User: What surface of the target does this binder cover?

Expert: The target is a RelE/ParE family toxin from a type II toxin-antitoxin system of Aeromicrobium sp. The helical, 66-residue minibinder covers two of its helices, the strand near its N terminus and part of a loop. All structures and outcomes here are computed, with no experimental confirmation.

User: Here is the target: MSDFRLSSAAEDGIVNILRQSHEVFGERVRLAYEALLTTSLHDAARHRDQPDIAIRRPELGDDVYVWHLRRSRDRSPGGAVKQPRHFVVYKIERDTILIGRVLHDSMELSRHFDDTAWE

And the starting binder: NLTPREKKILKAAEKRHEIMNKLYGPGGDEDSPDLREQFPAVLASLSIEEFVEALKIYMKLWLASQ

What does I48G do to the binder?

Expert: I48, in helix 3, packs against target V15, L18, R19 and R30. Predicted affinity decreases sharply, and the variant cannot be placed with confidence. Glycine probably empties that patch and loosens the helix.

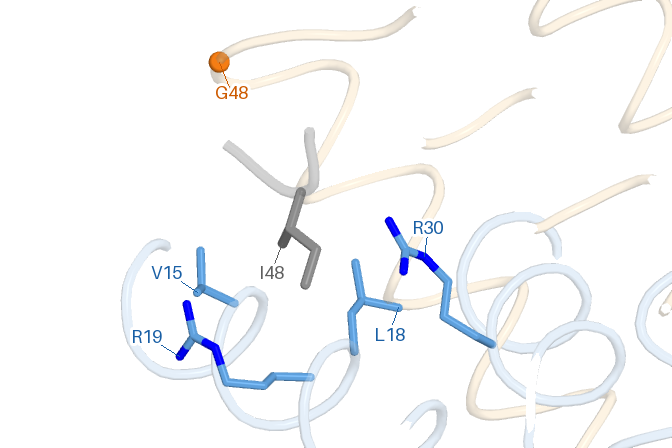
I48G overlaid on the parent's pose near target V15, L18, R19 and R30, with the old side chain gray, the new residue orange and the target blue. Each close-up shows one of several predicted models, with close polar atoms joined by dashes; only those that persist from model to model count as bonds in the text.

User: What about I48Y, L55H and L63M together?

Expert: Beyond I48's patch, L55 touches target T38 and L41, and L63 touches S2, F4 and I97. This variant is far inferior by the score. It sits differently, and none of the new residues keeps a stable contact. Bulk at 48 or polarity at 55 may be responsible.

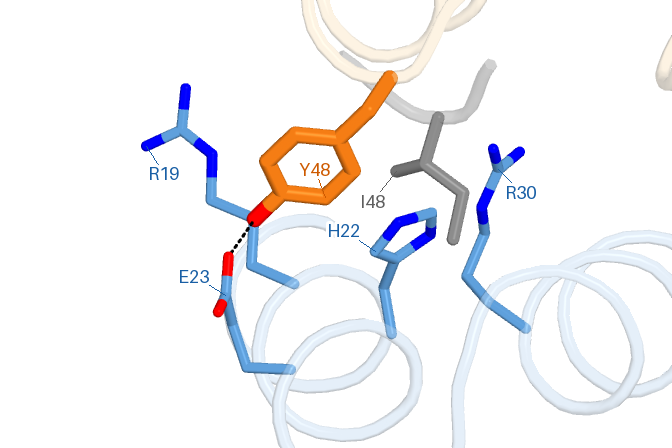
I48Y near target R19, H22, E23 and R30, with the parent overlaid on the variant's pose.

User: And R16Y, Y58W and L63M?

Expert: R16, in helix 1, touches target L31 and pairs with E34, but lies near the like-charged R30. Y58 touches T38 and hydrogen-bonds to H42, and L63 meets S2, F4 and I97. Predicted affinity increases, making this the parent for subsequent changes. The pose shifts: Y16 has no lasting contact, W58 lies against T38 and H42, and M63 reaches S2, D3, R48 and I97. Binder M20 and Y24 gain target H42. Relieved repulsion or better packing could contribute, but no single change can be credited.

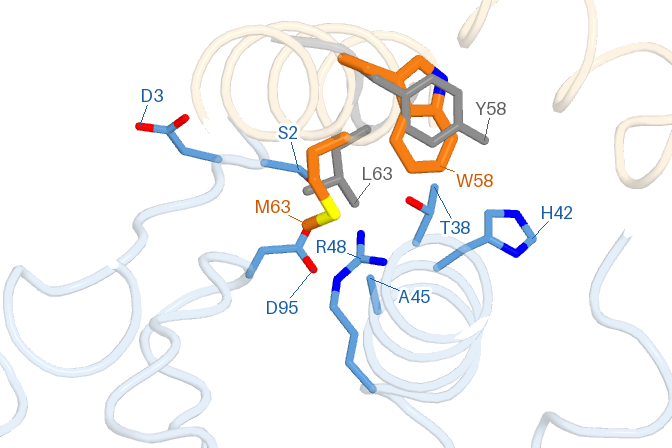
L63M and Y58W near target S2, D3, T38, H42 and R48.

User: How do R36E, I48Y and M63D fare?

Expert: R36, in helix 2, hydrogen-bonds to the backbone of target R75, S76 and G78, while I48 and M63 hold the patches just described. Predicted affinity is much lower. E36 keeps only P77 and G78, Y48 trades V15 for H22, and D63 pairs with target R48 but approaches the acidic D3. Lost loop bonds and charge repulsion are plausible causes.

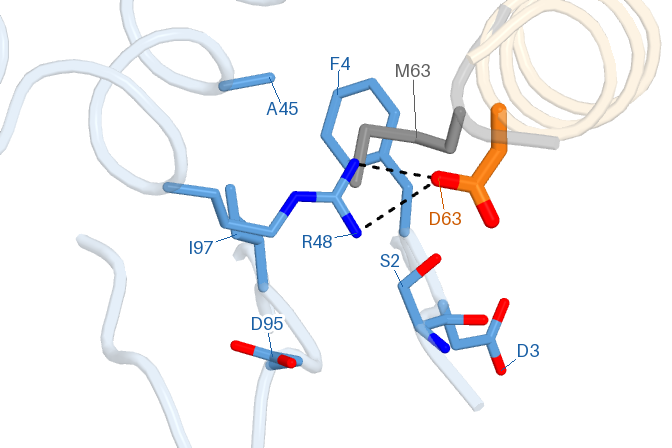
M63D near target D3, F4 and R48.

User: What happens with R36Y, L46A and A64M?

Expert: R36 grips the target loop, while L46 only grazes R30 and A64 grazes S2. Predicted affinity decreases steeply. Y36 rests on P77 and G78 without hydrogen bonds, A46 has no stable contact, and M64 touches M1. The missing bonds are a likely cost, though not isolated here.

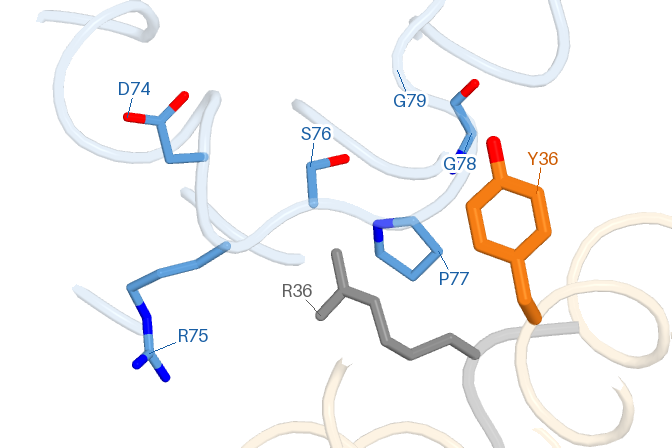
R36Y beside target R75, S76, P77 and G78.

User: And R36Y with E30I and F51R?

Expert: Besides R36's loop bonds, E30 brushes target R75, and F51 packs against L18 and E34. By the score, the variant is greatly inferior. I30 rests on R75, and Y36 again lacks the bonds. R51 pairs with E34 but leaves L18 and nears R30, suggesting that a salt bridge poorly replaces nonpolar packing here.

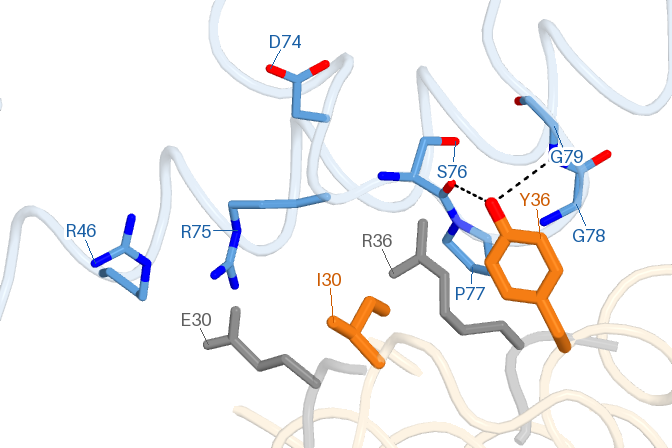
R36Y and E30I beside target R75, S76, P77 and G78.

User: What do E30D, A44L and K56R do?

Expert: E30 and A44 lightly touch target R75 and L31, respectively. K56 lies against L6 and forms a salt bridge with E11. Predicted affinity is lower. D30 loses contact, L44 reaches E27 and L31, and R56 keeps E11 but leaves L6. Binder Y24 and W58 also lose their packing against target H42, which may matter.

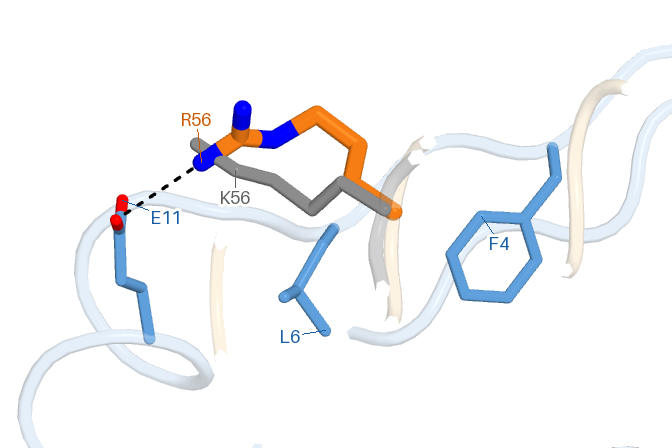
K56R near target F4, L6 and E11.

User: How about E30I, L43F and L55F?

Expert: E30 skims target R75, L43 packs against E34 and A35, and L55 against T38 and L41. The variant is inferior by the score. I30 has no lasting contact, F55 adds F4, and F43 only brushes L31, E34 and T38. Perhaps the ring fits poorly where L43 sits.

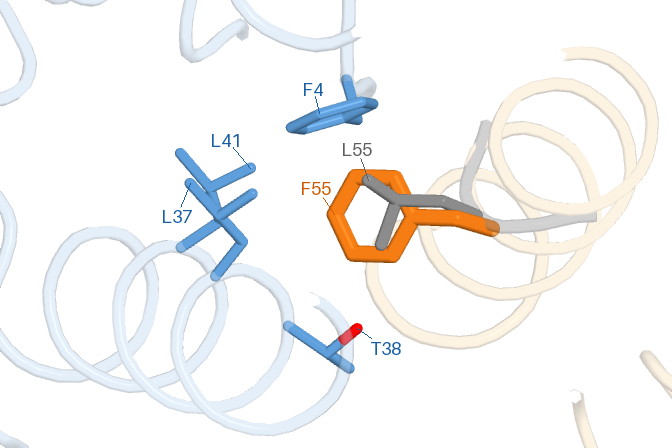
L55F near target F4, L37, T38 and L41.

User: What about Y16M alone?

Expert: Y16 has no stable contact with the target. Predicted affinity increases greatly, and this variant becomes the parent. M16 merely grazes target T38, but binder M20 gains T38, W58 gains F4 and M59 gains R5. The slimmer, flexible side chain may let its neighbors settle, since its own contact hardly explains the gain.

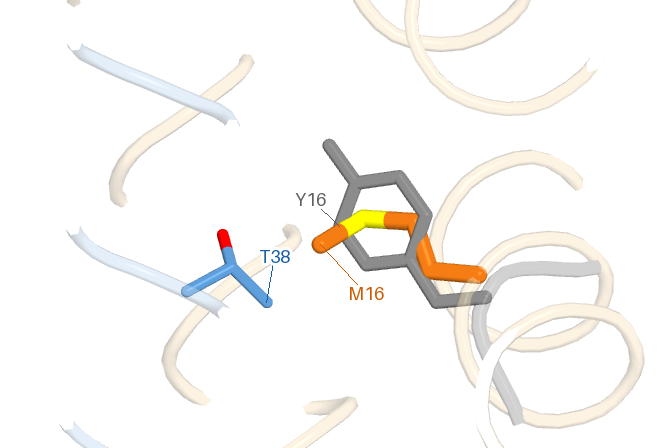
Y16M near target T38.

User: And L55F alone?

Expert: L55 rests on target T38 and L41. Predicted affinity is essentially unchanged, so the parent stays. F55 keeps both and adds L6 and L37. There seems to be room for a ring, but no benefit from it.

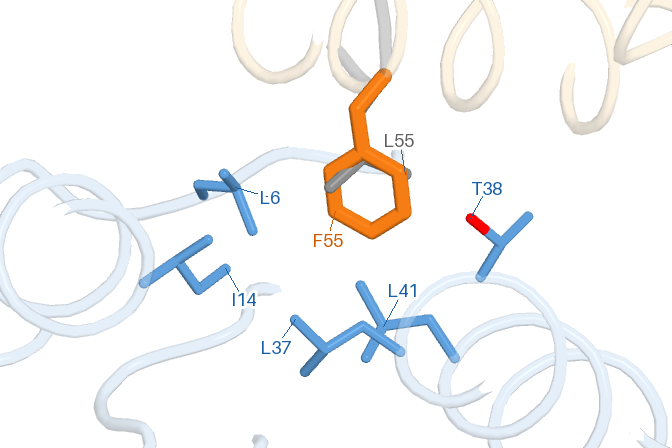
L55F near target L6, L37, T38 and L41.

User: What does M20Y do?

Expert: M20, in helix 1, packs against target T38 and H42. Predicted affinity decreases. Y20 keeps H42 and hydrogen-bonds to T39 but leaves T38, while binder Y24 loses H42 and R36 loses its bond to R75. The rigid ring probably displaces its neighbors.

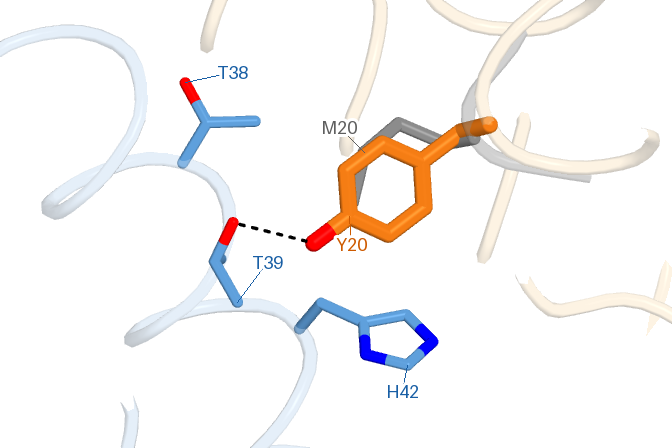
M20Y near target T38, T39 and H42.

User: What of Y24I, L43N and F51L?

Expert: Y24 touches target H42 and R75 and hydrogen-bonds to the R75 backbone. L43 covers E34 and A35, and F51 covers L18 and E34. Predicted affinity is far lower. I24 keeps the packing but cannot form the side-chain bond, and N43 and L51 retain only E34. These losses may add up.

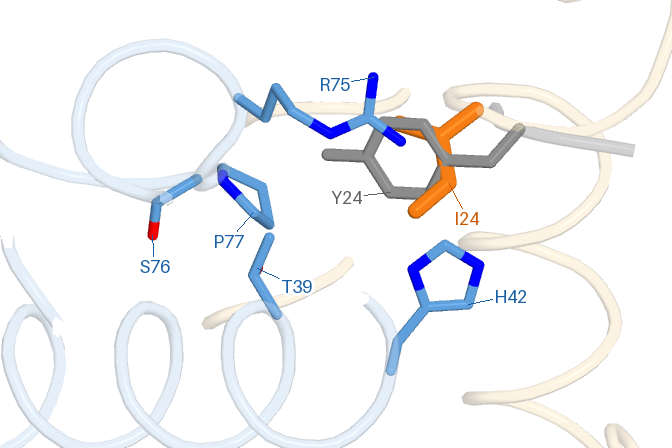
Y24I near target H42, R75 and P77.

User: How does K56T fare?

Expert: K56 touches target L6 and pairs with E11. The variant is about level with the parent by the score and is not kept. T56 touches F4 instead, and binder E53 no longer sits near the like-charged E11. The salt bridge appears dispensable, perhaps because that relief offsets its loss.

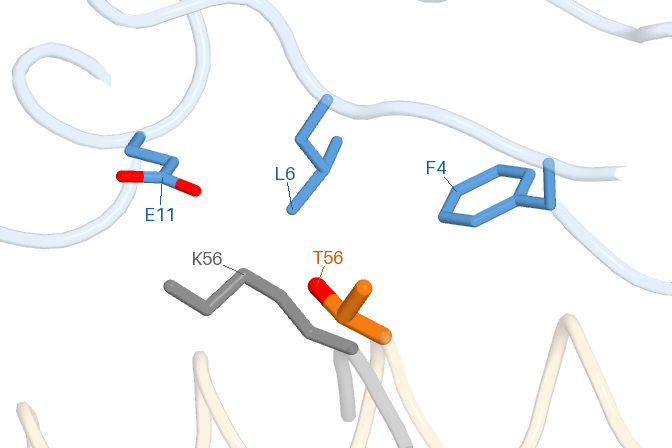
K56T near target F4, L6 and E11.

User: And F51L by itself?

Expert: F51 spans target L18 and E34. With leucine, predicted affinity is lower. L51 reaches only E34, as in the triple change, suggesting that the ring is needed to cover the nonpolar L18.

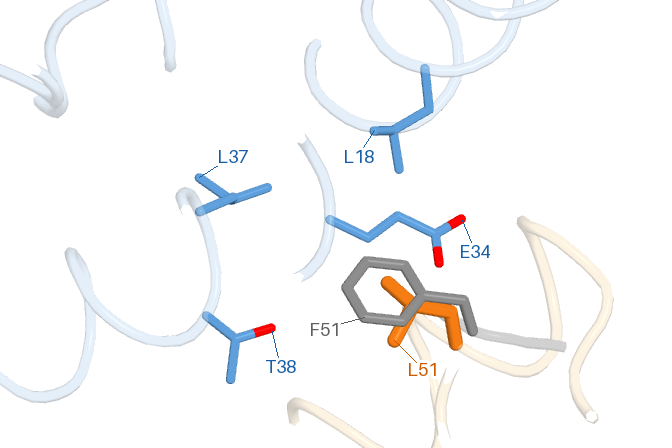
F51L near target L18, E34, L37 and T38.

User: What happens with M63H?

Expert: M63, near the end of helix 3, lies against target S2, D3, F4 and I97. Predicted affinity hardly moves, and the parent stays. H63 loses I97 but hydrogen-bonds to S2 and the D3 backbone, apparently an even trade.

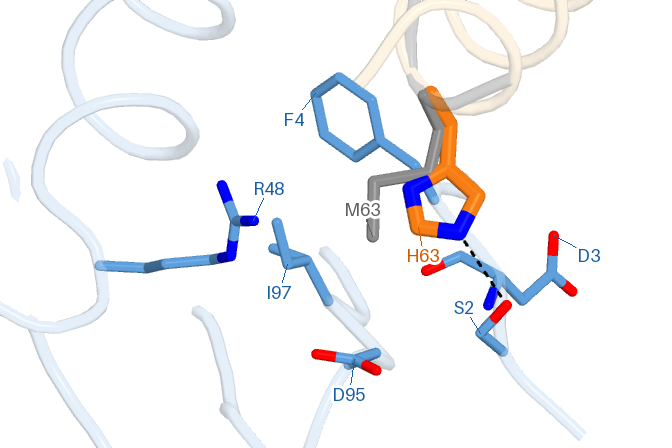
M63H near target S2, D3, F4 and I97.

User: What about P40I, W58F and M63L?

Expert: P40 touches target G78, W58 covers F4, T38 and H42, and M63 lies over the N-terminal patch. The score is about the same, so the parent remains. I40 adds L31, F58 keeps only T38, and L63 preserves methionine's contacts. Gains and losses may cancel.

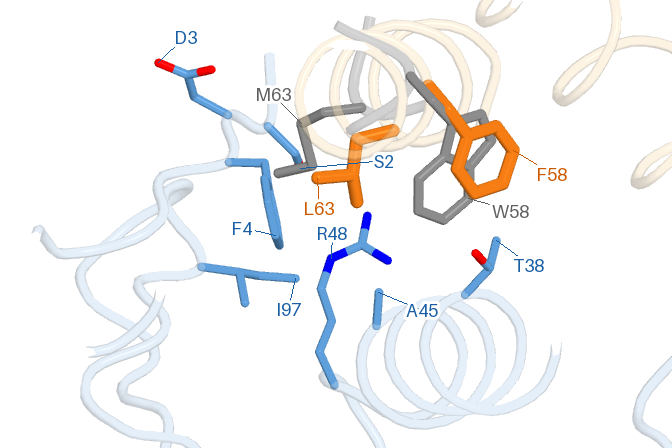
M63L and W58F near target S2, F4, T38 and I97.

User: And Y24H, K60Y and M63I?

Expert: Y24 meets target H42 and R75, K60 pairs with D3, and M63 covers S2, D3, F4 and I97. Predicted affinity is similar, and the changes are not kept. H24 preserves the R75 backbone bond, Y60 just brushes F4, and I63 trades I97 for R48. Histidine seems able to stand in for tyrosine.

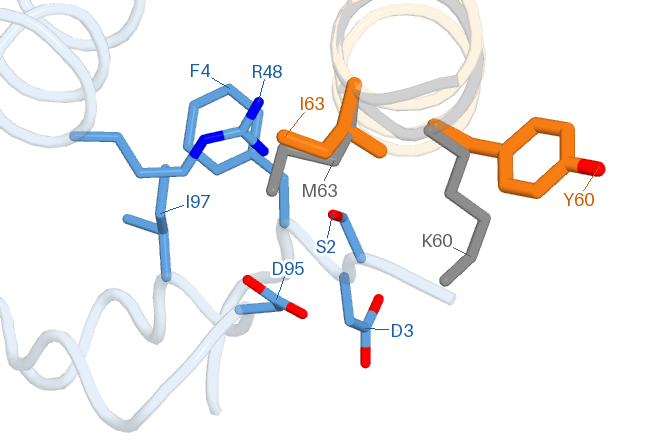
M63I and K60Y near target S2, D3, F4 and R48.

User: How do F39W, A44V and V52Y fare?

Expert: F39 packs against target A35, T38 and P77, A44 against L31, and V52 against E11. Predicted affinity decreases markedly. W39 and V44 keep the same partners, Y52 moves to V15, and binder W62 loses target R46. Crowding is possible, but the contacts leave so large a drop unexplained.

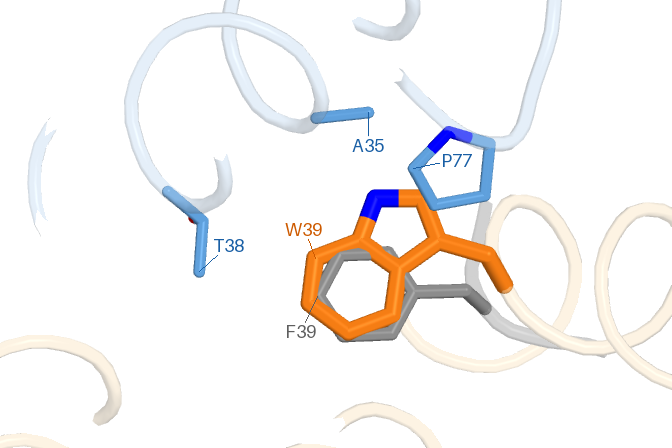
F39W near target A35, T38 and P77.

User: Which design comes out best, and what does this target want?

Expert: The best is the Y16M variant, which differs from the start by R16M, Y58W and L63M. It is far superior to the start by the score, with a confidently predicted interface.

Its sequence is: NLTPREKKILKAAEKMHEIMNKLYGPGGDEDSPDLREQFPAVLASLSIEEFVEALKIWMKLWMASQ

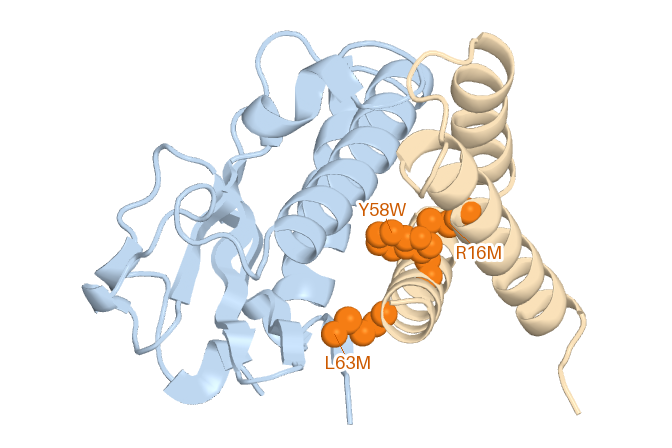
The final complex, with the target pale blue, the binder pale orange and side chains differing from the start as orange spheres.

The predictions favor a largely nonpolar helix 3: isoleucine at 48 against target V15 and L18, phenylalanine at 51 reaching L18, and leucine or phenylalanine at 55 over T38 and L41. Binder W58, M59 and W62 extend this face across target F4, L41 and H42, though 59 and 62 are never varied.

In helix 1, they favor flexible methionine over tyrosine at 16 and 20, near target T38. On evidence from combined changes only, they also favor leucine at 43 and hydrogen-bond donors for the target loop's backbone: arginine at 36 and tyrosine or histidine at 24.

Positions 56, 60 and 63 appear more tolerant. The clearest things to avoid are glycine at 48, leucine at 51 and tyrosine at 16 or 20. Tyrosine at 48, arginine at 51, aspartate at 63 and joint enlargement of 39, 44 and 52 are also suspect, although their individual effects are unresolved.